Biochemist: The site includes a tyrosine at the very end of the target, 7-cyano-7-deazaguanine reductase from Vulcanisaeta.

The target sequence is: MIKSIVAKPVDRVELETGFTAICPIDGSVDNYSLRIMYRPRCSSDECTYVELSSLREFLDSFRNKAVYHEDVLNEIMNEIIEAANPSELTIILISEYKGIKYVIERKLNMPDY

The starting nanobody, numbered sequentially, is: DVQLVESGGGLVQAGGSLRLSCAASGFTFSKYNMYWGRQAPGKGREWVSDINRKGDRTTYASSVKGRFTISRDNAKNTLYLQMNNLKPEDTALYYCVKIVKDGVDYRPVWGQGTQVTVSS

Predicted structure:
């Protein structure tokens, strides 16, 4: 479960990292690059942010899971939404399968006041 | 099946208070952020407030900030909205809301609503 922290406002956060999972089709290792961009949800002069250690732990939990690219993207997106409730969220997932580069993206706007 | 059942609405004079409740079922309540929305007569739906899954972070529309307090009791699967210093413009149908993934989209699931009417 991804956790959150509270800190002073910034306009936008960008996280870049990687992790691995198992291809459901042939059992090979999928190497993912991941980019997470969000506008934090703020109240008063404090905002909620994704806690990085728990994000690392969550991504590493995919290591031996057989998952499709689209499903892993959506699992990550759901966890970030529930952890930090960002007002805007973009996730980009990049992988390569047999020489074919695979870039997928999800964007979402959440309730904002 | 997500089910959200609001209660606690009614008729109140301006300056008065009401406390709304929302009984939630069909999902693990403590895992999800929750929302209040409202719809005034002849107007579109608007967001009122939100609360994170732990209940320790809250956000409010500017029109209600300082007067309304969102809270939750995860042991009772219940969301609350304490409304103080009510004004006639707060007259609306109030909804408990969960945002769910529906296929590729994230969509609000609205409860049945509870009517709040504030007389001048």
């Amino acid at each position: 479960m991804i956790k959150s922290i509270v800190a002073k406002p910034v306009d936008r956060v960008e996280l870049e990292t990687g992790f691995t999972a198992i291809c459901p089709i042939d059992g090979s290792v999928d190497n993912y690059s991941l980019r997470i961009m969000y506008r934090p949800r703020c109240s008063s002069d404090e905002c909620t942010y994704v806690e990085l250690s728990s994000l690392r732990e969550f991504l590493d939990s995919f290591r031996n899971k057989a998952v499709y690219h689209e499903d892993v993207l959506n699992e990550i997106m759901n966890e970030i939404i529930e952890a930090a409730n960002p007002s805007e969220l973009t996730i980009i997932l990049i992988s390569e399968y047999k020489g074919i580069k695979y870039v997928i993206e999800r964007k979402l706007n959440m309730p904002d006041y | 099946d997500v089910q959200l059942v609001e209660s606690g609405g009614g008729l109140v004079q301006a300056g008065g208070s009401l406390r709304l409740s929302c009984a939630a079922s069909g999902f693990t309540f403590s895992k999800y952020n929750m929302y209040w929305g409202r719809q005034a007569p002849g107007k579109g739906r608007e967001w009122v407030s939100d609360i994170n899954r732990k209940g320790d972070r809250t956000t409010y529309a500017s029109s209600v900030k300082g007067r309304f307090t969102i809270s939750r009791d995860n042991a009772k699967n219940t969301l609350y909205l304490q409304m103080n210093n009510l004004k006639p413009e707060d007259t609306a149908l109030y909804y408990c809301v969960k945002i769910v993934k529906d296929g590729v989209d994230y969509r609000p699931v609205w409860g049945q609503g509870t009517q709040v009417t504030v007389s001048s």

Structural biologist: That tyrosine, Y113, lies against the binder's W47, D50 and A61. Every structure and binding outcome here is computed rather than measured. Each trial edits the best binder so far, the incumbent, and is compared with it.

Biochemist: What consequence does R57F have for binding?

Structural biologist: Predicted binding becomes much stronger, making this the incumbent. In CDR2, arginine forms a salt bridge with target E46 and a hydrogen bond with T48. Phenylalanine gives up those bonds but lies against target V6, C42, S43, E46, C47 and T48, suggesting that this patch prefers a broad nonpolar face.

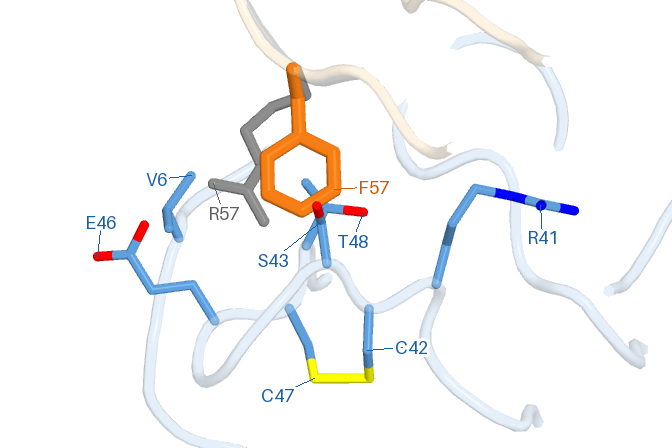
R57F is shown with target V6, C42, E46 and T48, the old side chain gray, the new orange and target residues blue. In every panel, a dashed line is a polar contact in that particular model; the text follows the consensus of the predictions, so the two can differ.

Biochemist: What does R53Y do to the interaction?

Structural biologist: It loosens the predicted interaction greatly, so R53 stays. This CDR2 arginine hydrogen-bonds to the target backbone at I2 and E82. Tyrosine probably cannot replace those bonds, though the variant has no reliable placement to inspect.

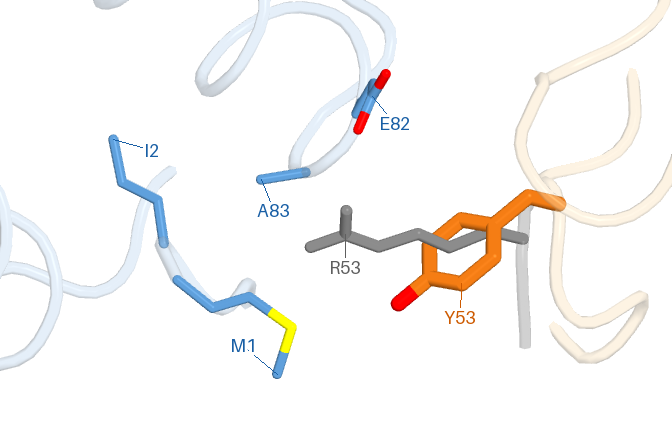
R53Y is shown with target M1, I2, E82 and A83.

Biochemist: Is binding increased, decreased or unchanged with I99T?

Structural biologist: Sharply decreased in the prediction, and the incumbent stands. Isoleucine in CDR3 rests on the target's loop residues M110 and P111. A smaller, polar threonine plausibly suits that greasy surface poorly, but its position is uncertain.

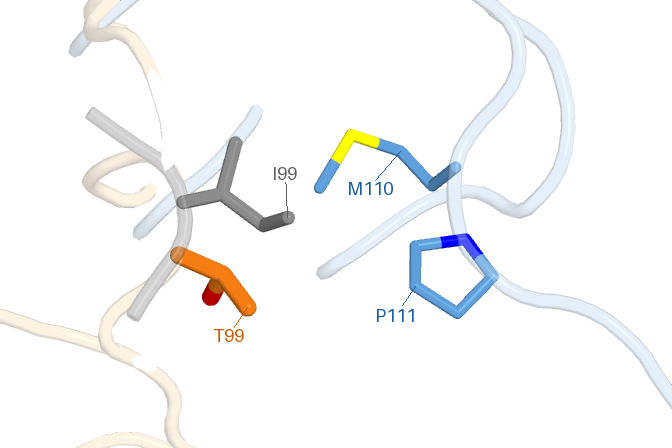
I99T is laid onto the earlier design's pose beside target M110 and P111.

Biochemist: Any binding penalty from Y32H with I99F?

Structural biologist: None; it's a predicted bonus, and both carry forward. In CDR1, histidine keeps tyrosine's contact with target E82 and adds a hydrogen bond. Phenylalanine covers target M110 and P111, as isoleucine does, while binder Y106 gains a hydrogen bond to target E82 and contact with M110. Neither edit can take the credit alone.

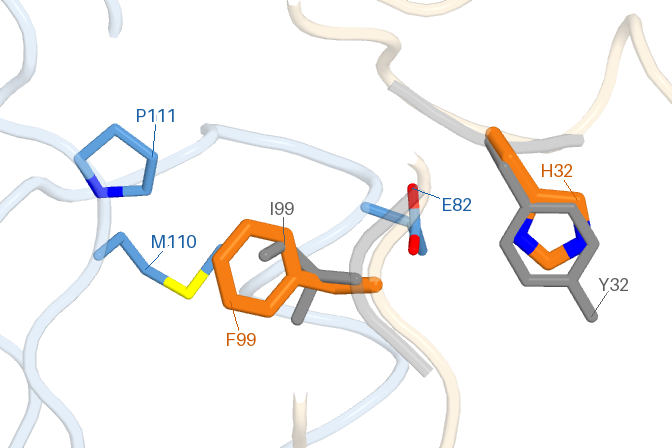
Y32H and I99F are shown with target E82, M110 and P111.

Biochemist: How does Y106R affect binding?

Structural biologist: Modelled binding becomes much weaker, so Y106 stays. This CDR3 ring lies against target I81, L108 and M110 and hydrogen-bonds to E82. Arginine keeps I81, bonds to N78 and forms a salt bridge with E82, but leaves L108 and M110. Binder H32 also loses its hold on target E82. Charge pairing apparently cannot repay those losses.

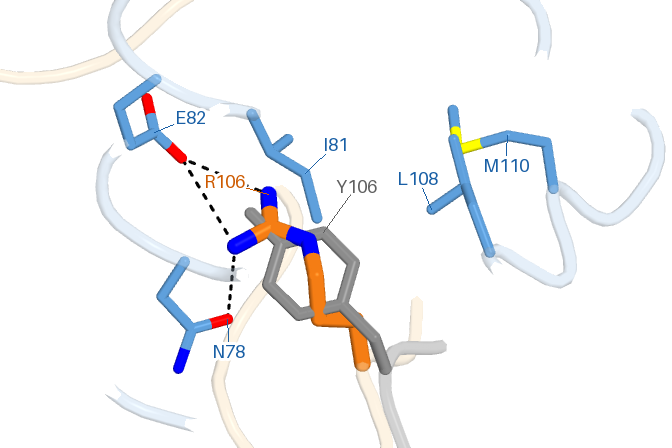
Y106R is shown among target N78, I81, E82, L108 and M110.

Biochemist: Say what T59V with K101E does to the interaction.

Structural biologist: The pair is predicted to loosen it greatly and is dropped. T59 in CDR2 contacts target R41 and Y113, and K101 in CDR3 contacts target N74; their replacements only graze the surface. Binder S49 and D50 also lose backbone hydrogen bonds with target Y113. Either edit could be responsible.

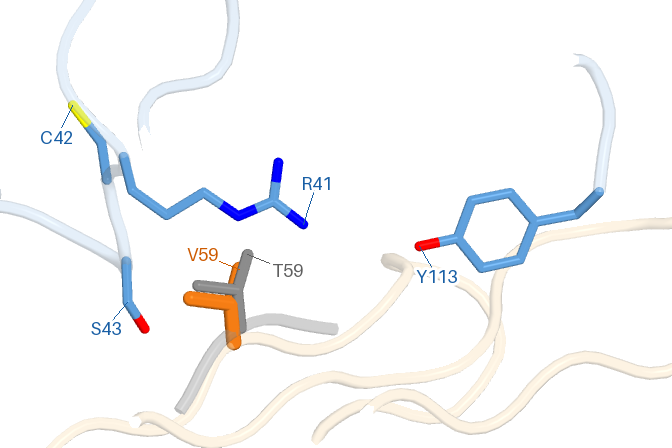
T59V is shown with target R41, C42, S43 and Y113.

Biochemist: How would you classify the effect of F99V?

Structural biologist: Computed binding is decreased, so F99 remains. Valine still reaches target M110 and P111, but hydrogen bonds vanish from binder D50 to target N85 and from binder Y106 to target E82. The larger side chain may seat the surrounding interface better.

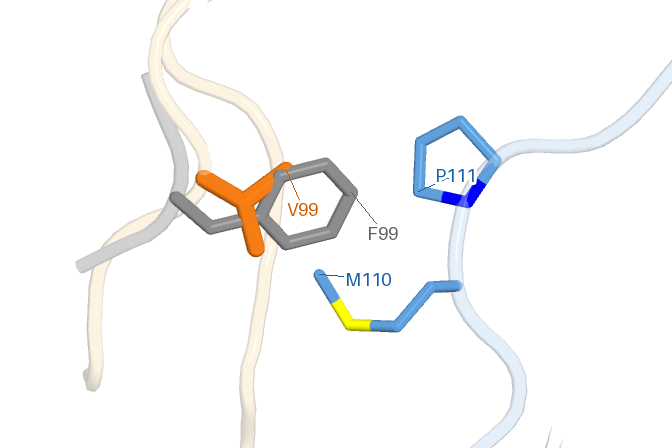
F99V is shown beside target M110 and P111.

Biochemist: Does H32K carry a binding penalty?

Structural biologist: None is predicted, and no bonus either, so H32 stays. Lysine trades histidine's hydrogen bond with target E82 for a salt bridge. That helical glutamate seems content with either partner.

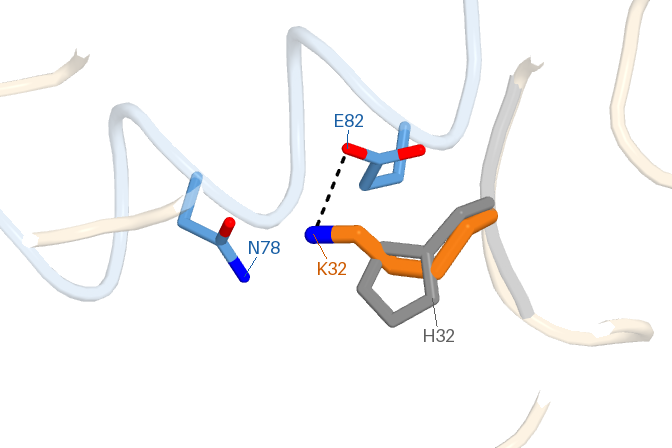
H32K is shown with target N78 and E82.

Biochemist: What follows for binding from T58V?

Structural biologist: Predicted binding is essentially unchanged, and the incumbent stands. This CDR2 position bonds to target S43 through its backbone, which valine does too, so the threonine hydroxyl looks dispensable.

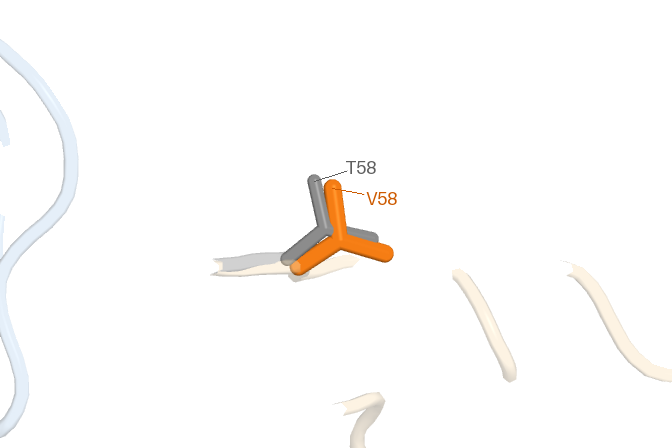
T58V is shown with no target residue near enough to draw.

Biochemist: What does K101Y do to the interaction?

Structural biologist: It tightens the modelled interaction and joins the incumbent. Tyrosine keeps lysine's contact with N74 on the target helix and adds a hydrogen bond to it. Removing a positive charge near target R106 may also help.

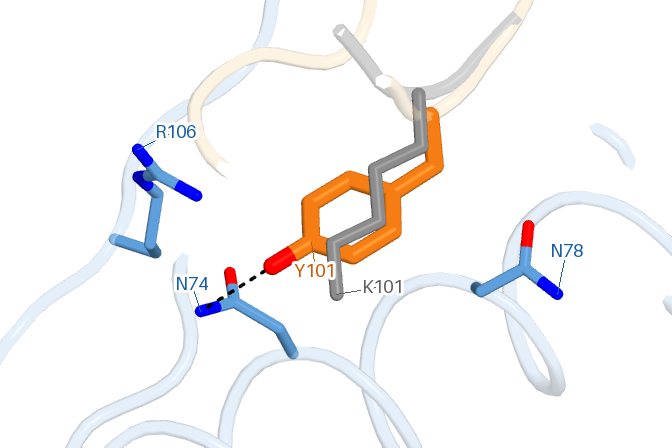
K101Y is shown with target N74, N78 and R106.

Biochemist: Does binding rise, fall or hold with T59N and Y106F?

Structural biologist: It is predicted to fall, so neither is kept. Asparagine gains a bond to the backbone of target C42 but loses contact with R41. Phenylalanine retains target I81, L108 and M110, losing M77 and the hydrogen bond to E82. The missing tyrosine hydroxyl may matter, although this trial cannot separate the edits.

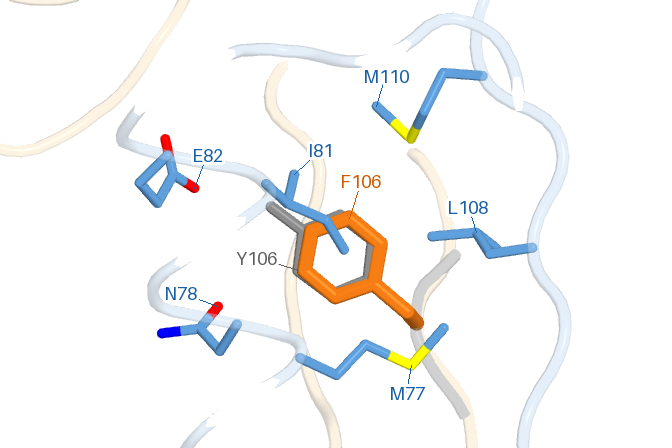
Y106F is shown among target M77, I81, E82, L108 and M110.

Biochemist: Any penalty from H32R?

Structural biologist: Neither penalty nor bonus is computed, and histidine stays. Arginine touches target E82 without histidine's hydrogen bond, while binder Y101 picks up target M77. That hydrogen bond appears not to be essential.

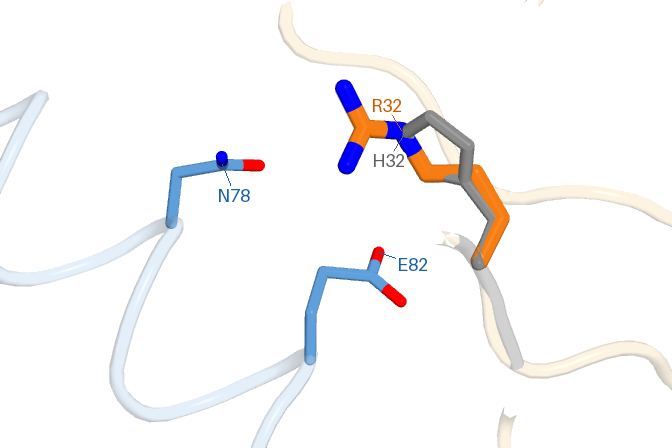
H32R is shown beside target N78 and E82.

Biochemist: What consequence does H32K have with Y101 now in the binder?

Structural biologist: None; expected binding is about the same, and the incumbent stands. A salt bridge again replaces the hydrogen bond to target E82. Added contacts, from binder K31 to target M1 and binder F57 to target R41, bring no evident benefit.

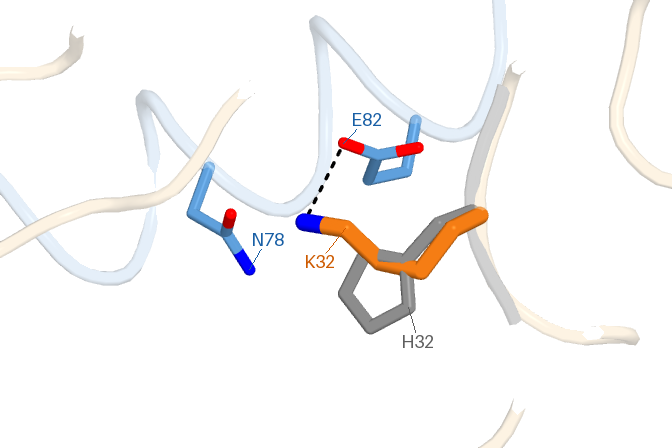
H32K is shown beside target N78 and E82.

Biochemist: Say what T59E with D105L does to the interaction.

Structural biologist: It loosens greatly in the prediction, and both are discarded. T59 sits against target R41, S43 and Y113, while D105 in CDR3 forms a salt bridge with target R106. Leucine cannot make that bridge, and glutamate may fit poorly in threonine's place, but there is no trustworthy pose to confirm either idea.

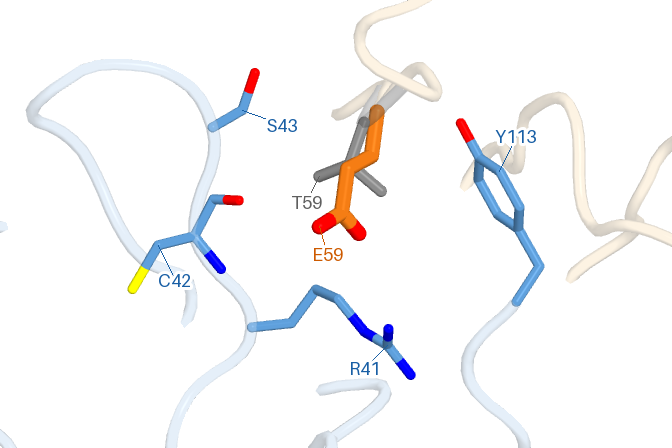
T59E is shown with target R41, C42, S43 and Y113.

Biochemist: How would you classify R53N with T59D?

Structural biologist: Predicted binding is greatly decreased, leaving the incumbent in place. Asparagine is probably too short for arginine's bonds to the target backbone at I2 and E82, and aspartate puts a charge where threonine meets target R41, S43 and Y113. The variant cannot be placed reliably, so the cause remains open.

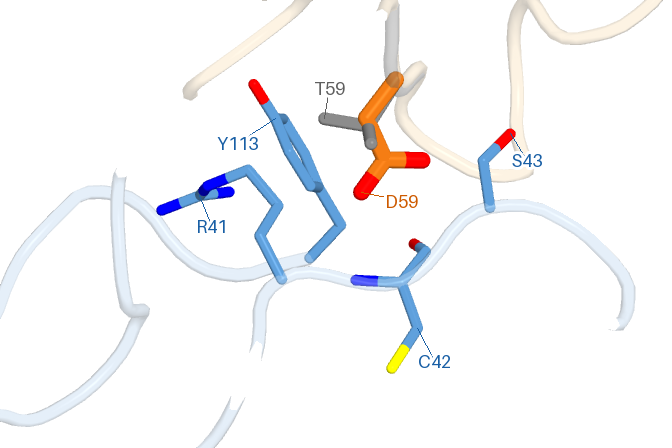
T59D is laid onto the earlier design's pose beside target R41, C42, S43 and Y113.

Biochemist: Is there a binding penalty from N33R with R53I?

Structural biologist: Yes, a large predicted penalty, so neither carries forward. N33 in CDR1 hydrogen-bonds to the backbone of target I81 and nestles against E82 and N85. Arginine may crowd that spot, and isoleucine's side chain cannot donate the hydrogen bonds of binder R53. With no dependable structure, both explanations are inferences.

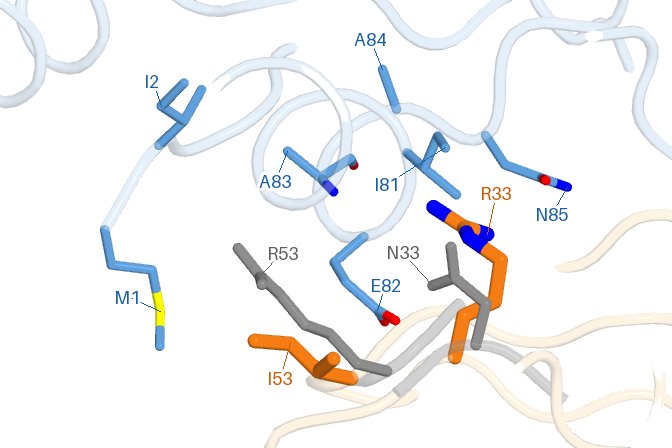
N33R and R53I are shown with target M1, I2, I81, E82 and N85.

Biochemist: Which design ranks best overall?

Structural biologist: The one carrying Y32H, R57F, I99F and K101Y. It has a confidently modelled interface and is predicted to bind far better than the start.

Its sequence is: DVQLVESGGGLVQAGGSLRLSCAASGFTFSKHNMYWGRQAPGKGREWVSDINRKGDFTTYASSVKGRFTISRDNAKNTLYLQMNNLKPEDTALYYCVKFVYDGVDYRPVWGQGTQVTVSS

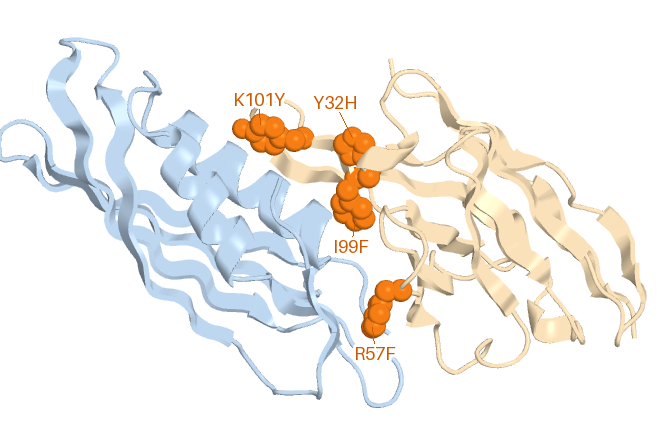
The whole final complex shows the target in pale blue, the binder in pale orange and side chains that differ from the start as orange spheres.

Biochemist: What does this target want from a binder?

Structural biologist: The predictions favor aromatic side chains: binder F57 across the target patch from C42 to T48, F99 on target M110 and P111, Y101 at target N74, and Y106 against target I81, L108 and M110 with its hydroxyl reaching E82. They also favor binder R53 for bonding to the target backbone. Keeping binder N33, T59 and D105 looks prudent, though they change only in paired edits. Binder W47 and D50 hold target Y113 but go untested.

On the binder, position 32 accepts histidine, lysine or arginine, and 58 accepts threonine or valine. The predictions argue against small side chains at 99, tyrosine at 53, and trading the rings at 57 or 106 for arginine, even when that offers a salt bridge.